Changing a minibinder against a Medicago truncatula FBD domain protein

The starting design was a 66-residue minibinder that lay with one strand along a strand of its target and a helix against the neighbouring hydrophobic surface. The target was a putative FBD domain-containing protein from Medicago truncatula, possibly just one domain of it. All structures here are models, and every verdict on binding is a prediction drawn from them, not a measurement.

Target sequence: MYYITKKKYQVPTFLNLTNLKIVFQVTHKYWPKKWKWLTEVLHHCPKLQNLTIHEGSSDRNKIEDVYRMDTPIVPECLSSQLKTCSLKGYRGVNCDFQFAKYILKNAKVLQIMTINASSMDINIKHQILIKLSLCQRGSTTCKISFD

Starting binder sequence: LPGLERTLITPETVDQIDHPIVRAFGRPVLANPGARIEAETPDEIVHVYRDPADGRVYQAIERKPQ

Structure prediction before any mutation:
């Protein structure tokens, strides 16, 4: 008896990359699923070691999706490969925090997370440091560096 | 990128691009007003981006030395 797939669908392309930098430039245009899209990219990058995300906007009032990680499946690169994560243009808004929290929790071999929030005032920077320092860390040796 | 040749990406050509990284990021960048991608493999660095000077989307591939 021969079994075949029940549905025709696109098989994800697994990318052979070790470093990924994504810059979100300043724009008026709404991107409703930006953080969900970023999570899906991670699923396609099983060998990713170094991730840089640069938010080009300093707008703390911009409406962005708050992506909850409702899927039970964690990207493979987080479990075994991702060593560094750099978050540049960090604004301290909830979606920035939720992504950072997700990476800190799930990246089991992460060595360092670097946060650049140089455009924020000192009170906002202090709040960011406190919130991130309290996050669960999947990697016990992970350091959080504040630029 | 000084000295690096670049190729235009359009909605009409993006799904026919042979390079898997360029194909994977071409549509997100075409649909997104401001994403710039820099993806590195052992052999190359692949750039996919919207140029702010003309609003067009380009790929550029940087070969690593052997």
């Amino acid at each position: 008896m021969y079994y075949i797939t029940k549905k025709k669908y696109q098989v994800p392309t697994f990318l052979n990359l070790t470093n990924l930098k994504i810059v979100f430039q300043v724009t008026h245009k709404y991107w409703p699923k930006k953080w969900k899209w970023l999570t899906e990219v991670l699923h396609h990058c099983p060998k990713l070691q170094n991730l840089t995300i640069h938010e080009g906007s300093s707008d703390r009032n911009k409406i962005e999706d708050v992506y909850r990680m409702d899927t039970p499946i964690v990207p493979e690169c987080l479990s075994s490969q991702l060593k560094t994560c750099s978050l540049k243009g960090y604004r301290g808004v909830n979606c920035d925090f939720q992504f950072a929290k997700y990476i800190l929790k799930n990246a089991k071999v992460l060595q360092i997370m670097t946060i650049n929030a140089s455009s924020m005032d000192i009170n906002i920077k202090h709040q960011i440091l406190i919130k991130l320092s309290l996050c669960q860390r999947g990697s016990t040796t992970c350091k959080i560096s504040f630029d | 990128l000084p000295g690096l040749e670049r190729t235009l990406i359009t909605p009409e050509t993006v799904d026919q691009i042979d390079h898997p990284i360029v194909r994977a990021f071409g549509r997100p960048v075409l649909a997104n007003p401001g994403a710039r991608i820099e993806a590195e493999t052992p052999d190359e660095i692949v750039h996919v981006y919207r140029d702010p000077a003309d609003g067009r989307v380009y790929q550029a591939i940087e070969r690593k030395p052997q």

Binder residues G34, R36, E38 and E40 made backbone hydrogen bonds along the target stretch from T18 to Q25. From the binder's helix, F25 rested on target L15, L20, W37 and V41, and P28 on target W37. In the connecting loop, binder N32 met target W31. Each mutant was compared with the parent sequence, meaning the best design up to that point.

The change A39L, in the binder's strand, was predicted to be very harmful. Alanine had only grazed target L17, N19 and L20. Leucine packed against L17 and L20, but binder I21 and A24 moved from target L15 to F14, and binder P33 lost target T27. The larger side chain probably could not be housed without disturbing the fit elsewhere.

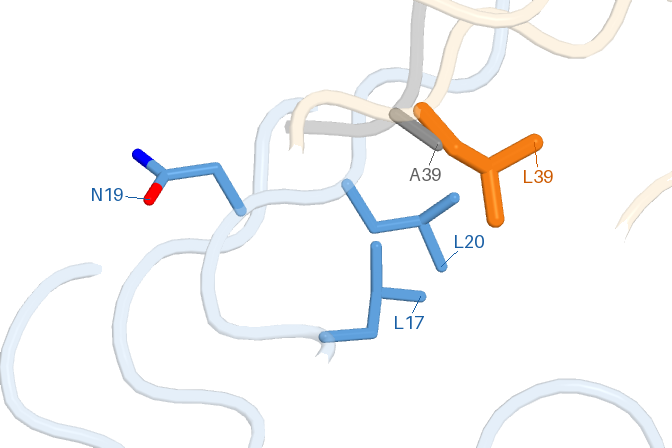
A39L beside target L17, N19 and L20, with the old side chain in gray, the new one in orange and target residues in blue. Throughout, dashed lines are the polar contacts of just the one model drawn; the text counts only contacts that most of the models share.

With A39M, predicted affinity fell steeply. Methionine reached the same target leucines, and the binder's helix again traded contacts with target L15 for F14. Its unbranched, flexible chain did not ease the problem, which suggested that bulk mattered more than shape.

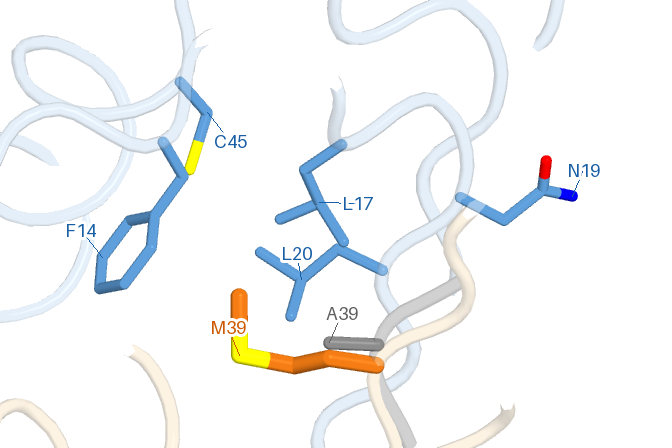
A39M with target F14, L17, N19, L20 and C45.

P33V, in the binder's loop, left computed binding about the same. Proline had lain against target T27 and K29, whereas valine merely brushed target V26. Those loop contacts apparently contributed little, and the parent sequence was kept.

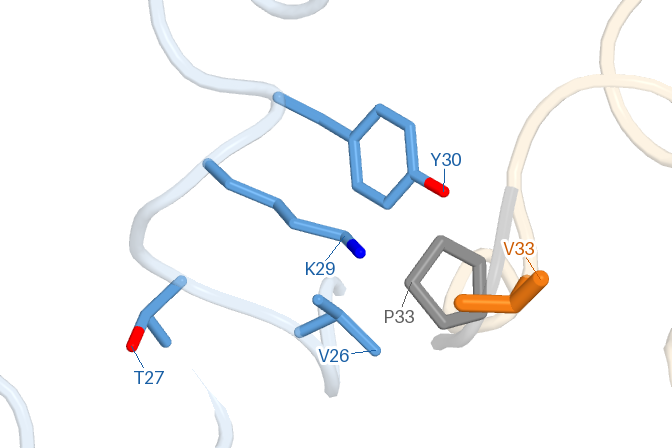
P33V with target V26, T27, K29 and Y30.

The A35E mutant was predicted to bind worse. At the start of the binder's strand, alanine had scarcely reached target V23 and Q25. Glutamate lay against target F24 and W37, while binder N32 and P33 lost their contacts. A carboxylate among aromatic rings gives up water with little in return, a likely reason for the loss.

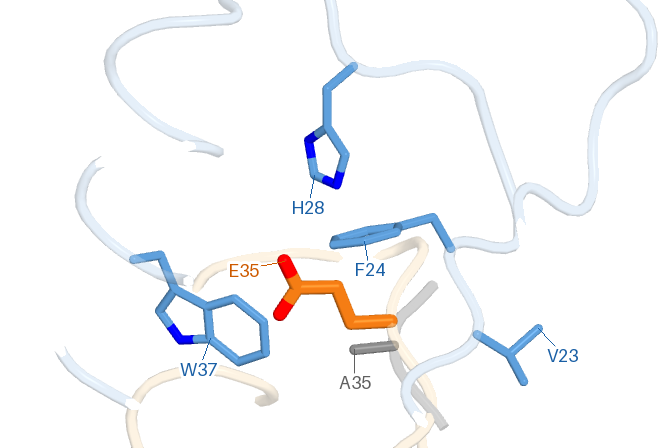
A35E with target V23, F24, H28 and W37.

R36K was predicted to be harmless but offered no gain. Lysine kept the backbone hydrogen bond to target V23 and added a contact with target Q25, while binder P33 came away from target T27. Either long, positive side chain seemed to serve, as expected where the main chain does the binding.

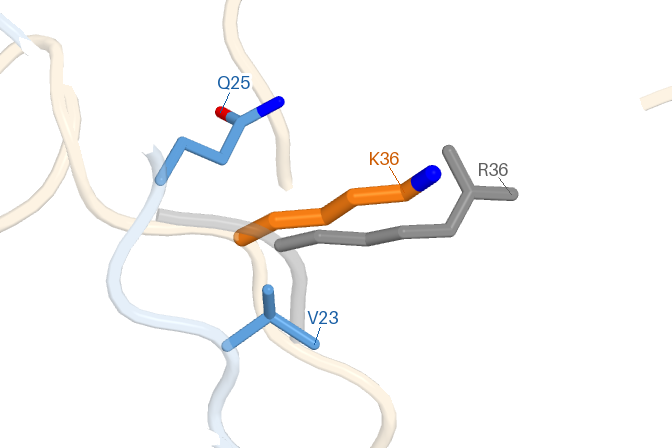
R36K with target V23 and Q25.

Computed binding went down sharply with E38G. The backbone hydrogen bond to target K21 survived, yet the binder shifted, its A24 leaving target L15 and its P33 leaving target T27 and K29. Glycine is flexible and a poor strand former, so it may have loosened the pairing strand. Removing a negative charge near K21 could also have contributed.

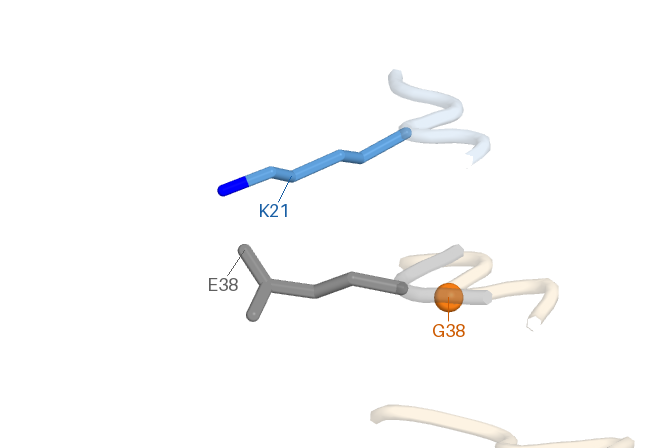
E38G with target K21.

R36P was predicted to weaken binding greatly. Arginine had paired through its backbone with target V23, and with proline the model found no reliable placement for the binder. Proline has no amide hydrogen to donate and fits badly within a strand. Taken with the tolerated lysine, this pointed to the backbone as the essential feature at position 36.

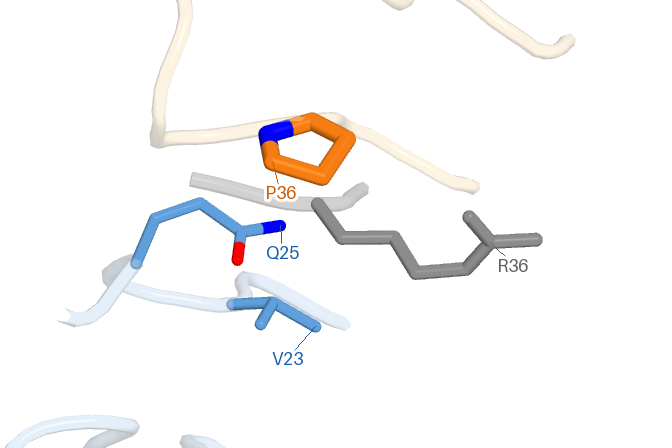
R36P with target V23 and Q25.

For N32F, predicted affinity rose. Asparagine in the binder's loop had touched only target W31, whereas phenylalanine settled against target F24, V26, K33, K34 and W37. Binder F25 also gained target L17 and C45, and binder P28 formed a backbone hydrogen bond to target W37, although binder P33 and I37 lost contacts. The ring plausibly covered aromatic surface and the nonpolar stems of the lysines better than a small amide could. This mutant became the parent sequence.

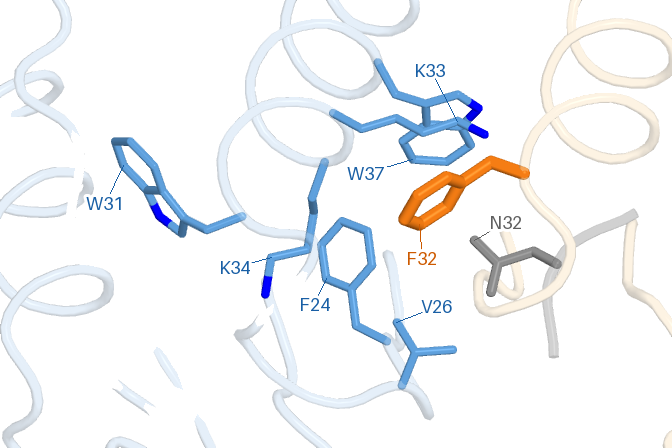
N32F with target F24, V26, W31, K33, K34 and W37.

E5R made no appreciable difference to predicted binding. Neither side chain had a lasting contact with the target from this loop near the binder's amino terminus, so even a reversal of charge went essentially unnoticed.

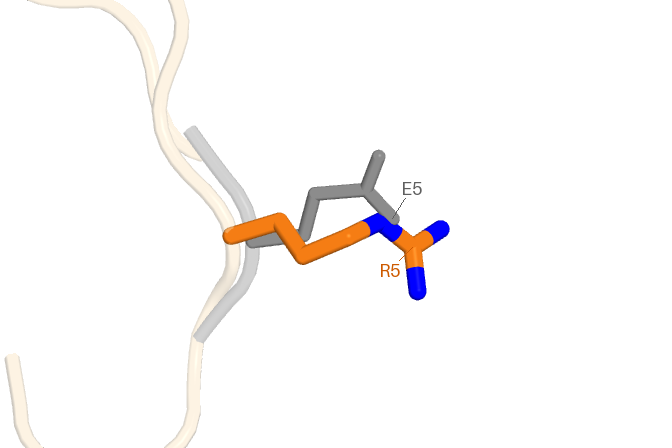
E5R, with no target residue close enough to be drawn.

A35L was predicted to strengthen binding. In the parent sequence, alanine now lay against target F24 and W37, and leucine kept both while reaching target W31. The binder shifted: its F32 gained target W31, its F25 gained target W37, and the backbone of its A31 hydrogen-bonded to target K29. Binder I21 let go of target L15, and F25 of target L17 and C45. Glutamate had reached F24 and W37 too, in the earlier background, so the benefit probably came from filling this aromatic site with a nonpolar group. The change was carried forward with N32F.

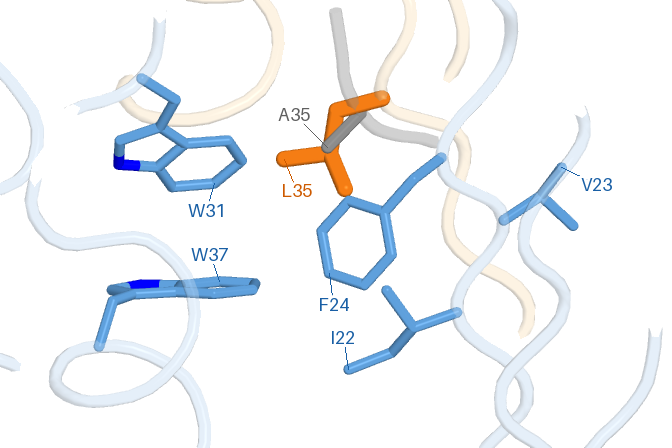
A35L with target I22, V23, F24, W31 and W37.

The R23W mutant was predicted to bind about as well as the parent sequence. Arginine, on the binder's helix, had only skimmed target Y9, and tryptophan found no stable partner. A large hydrophobic ring seemed to offer nothing without a surface to settle on.

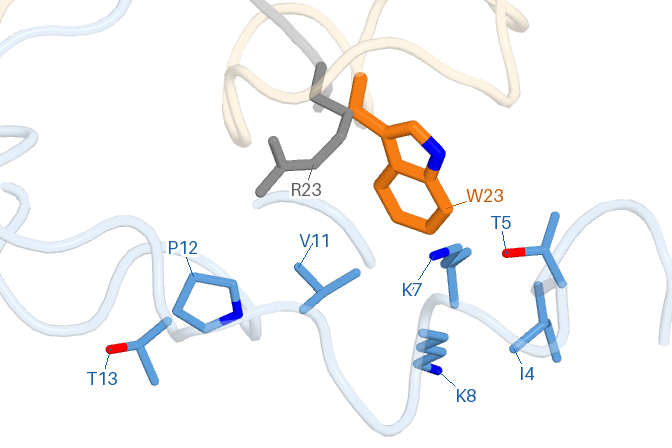
R23W with target I4, T5, K7, K8, V11, P12 and T13.

Computed binding held steady with E40S. Like glutamate, serine paired through its backbone with target T18 and N19 and lay against N19. Neither the length nor the charge of the original side chain appeared necessary at this end of the binder's strand.

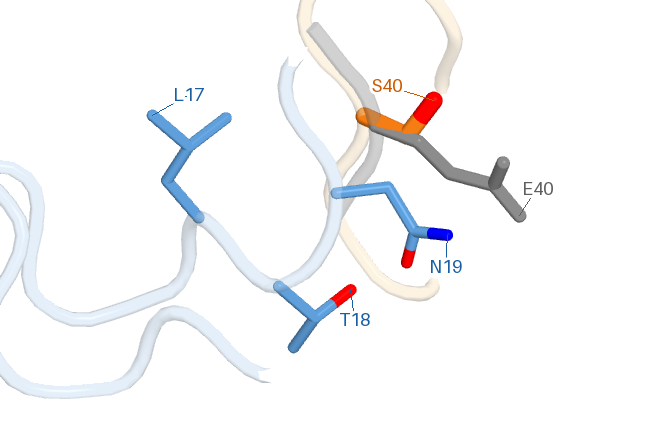
E40S with target L17, T18 and N19.

E40Q was likewise predicted to be neutral. Glutamine preserved the same hydrogen bonds and the contact with target N19, though binder T41 lost touch with target L17. This too suggested that position 40 worked mainly through its backbone, and glutamate stayed.

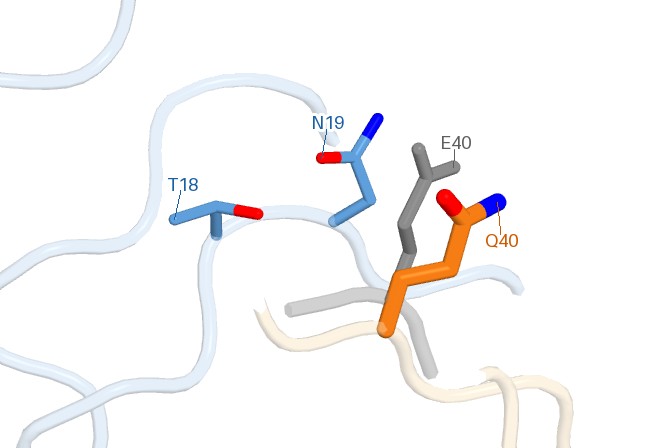
E40Q with target T18 and N19.

With A39S, computed binding went down by a large margin. Alanine in the parent sequence packed on target L17, and the serine mutant could not be placed with confidence, leaving no contacts to explain the result. One possibility is that a hydroxyl was poorly tolerated beside the target's leucines. Together with the leucine and methionine mutants, this implied a site for something both small and nonpolar.

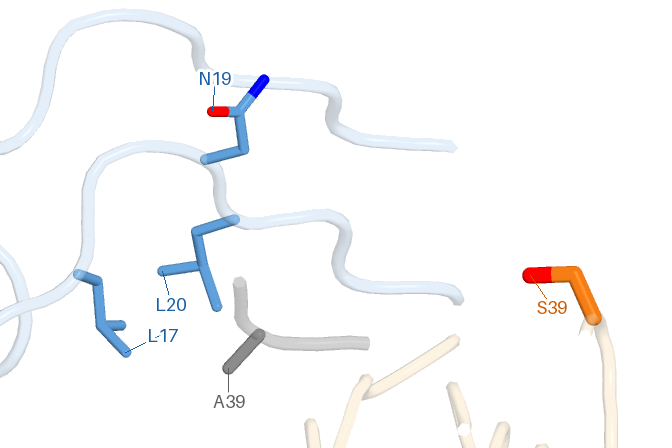
A39S, laid onto the earlier design's pose, with target L17, N19 and L20.

A31L, at the end of the binder's helix, had little effect on predicted affinity. Leucine retained the backbone hydrogen bond to target K29 and reached target M1, while binder I21 regained target L15 and binder P28 met target Y3. The added contacts near the start of the target chain may have been too peripheral to matter, and the change was not adopted.

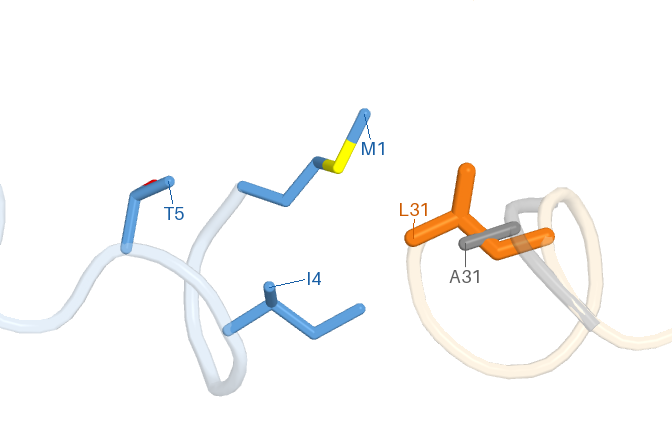
A31L with target M1, I4 and T5.

F25W was predicted to be harmful. Phenylalanine on the binder's helix had packed against target L20, W37 and V41, and tryptophan kept these and added F14. Binder E38 gained a side-on contact with target K21, but binder A31 lost its hydrogen bond to target K29. The larger ring may have fitted less comfortably and nudged the helix, though the contacts alone did not settle the cause.

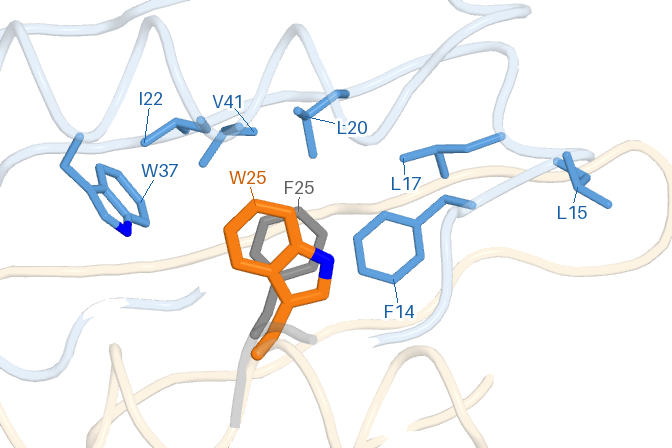
F25W with target F14, L15, L17, L20, I22, W37 and V41.

Predicted affinity barely moved with R23Q. The faint contact between arginine and target Y9 disappeared, and glutamine made no steady one of its own. With charged, aromatic and neutral polar side chains faring alike, position 23 appeared to contribute little to recognition.

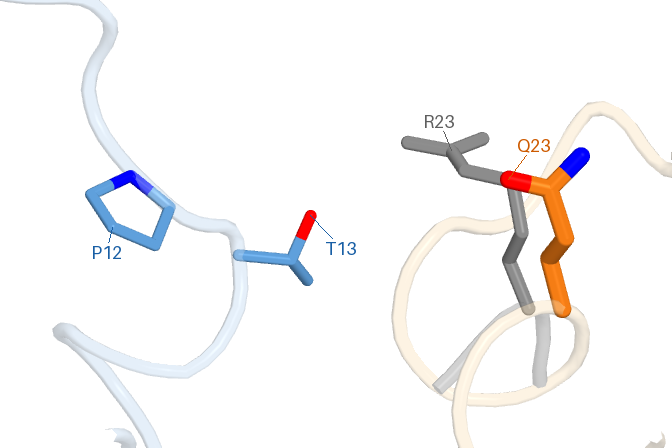
R23Q with target P12 and T13.

The best design overall was N32F+A35L, which was predicted to bind far better than the starting design and had a confidently modelled interface. Binder F32 ended up against target I4 and W31, and binder L35 against target F24, W31 and W37. The strand pairing remained, and binder A24 and R27 on the helix met target Y9.

Final binder sequence: LPGLERTLITPETVDQIDHPIVRAFGRPVLAFPGLRIEAETPDEIVHVYRDPADGRVYQAIERKPQ

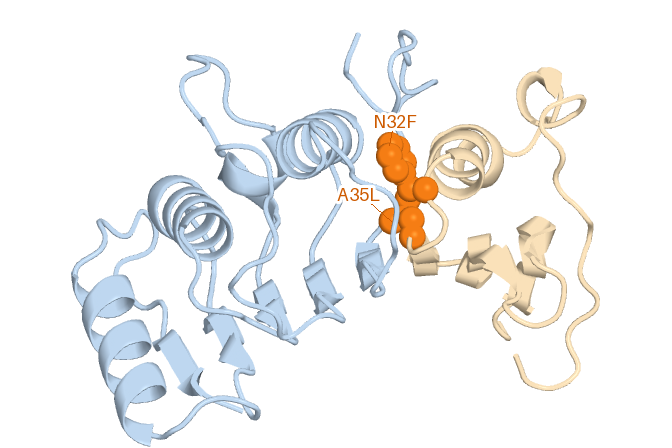
The whole final complex, with the target in pale blue, the binder in pale orange and the side chains that differ from the start as orange spheres.

The predictions favored a binder that paired its backbone, through positions 34, 36, 38 and 40, with the target strand running toward Q25 from T18. Arginine or lysine served at 36, and glutamate, glutamine or serine at 40, but proline at 36 and glycine at 38 were strongly disfavored. Position 39, facing target L17, did best with alanine, and both larger and polar replacements were predicted to be very costly.

Beside that strand, the predictions favored nonpolar cover for the target's aromatic patch of F24, W31 and W37, with phenylalanine at binder position 32 and leucine, not glutamate, at 35. Against target L20, W37 and V41, they preferred phenylalanine to tryptophan at binder position 25. The changes tried at binder positions 5, 23, 31 and 33 mattered little. Extra contacts were no guarantee of better predicted binding, which rose only where a nonpolar side chain met the aromatic patch and the strand pairing stayed intact.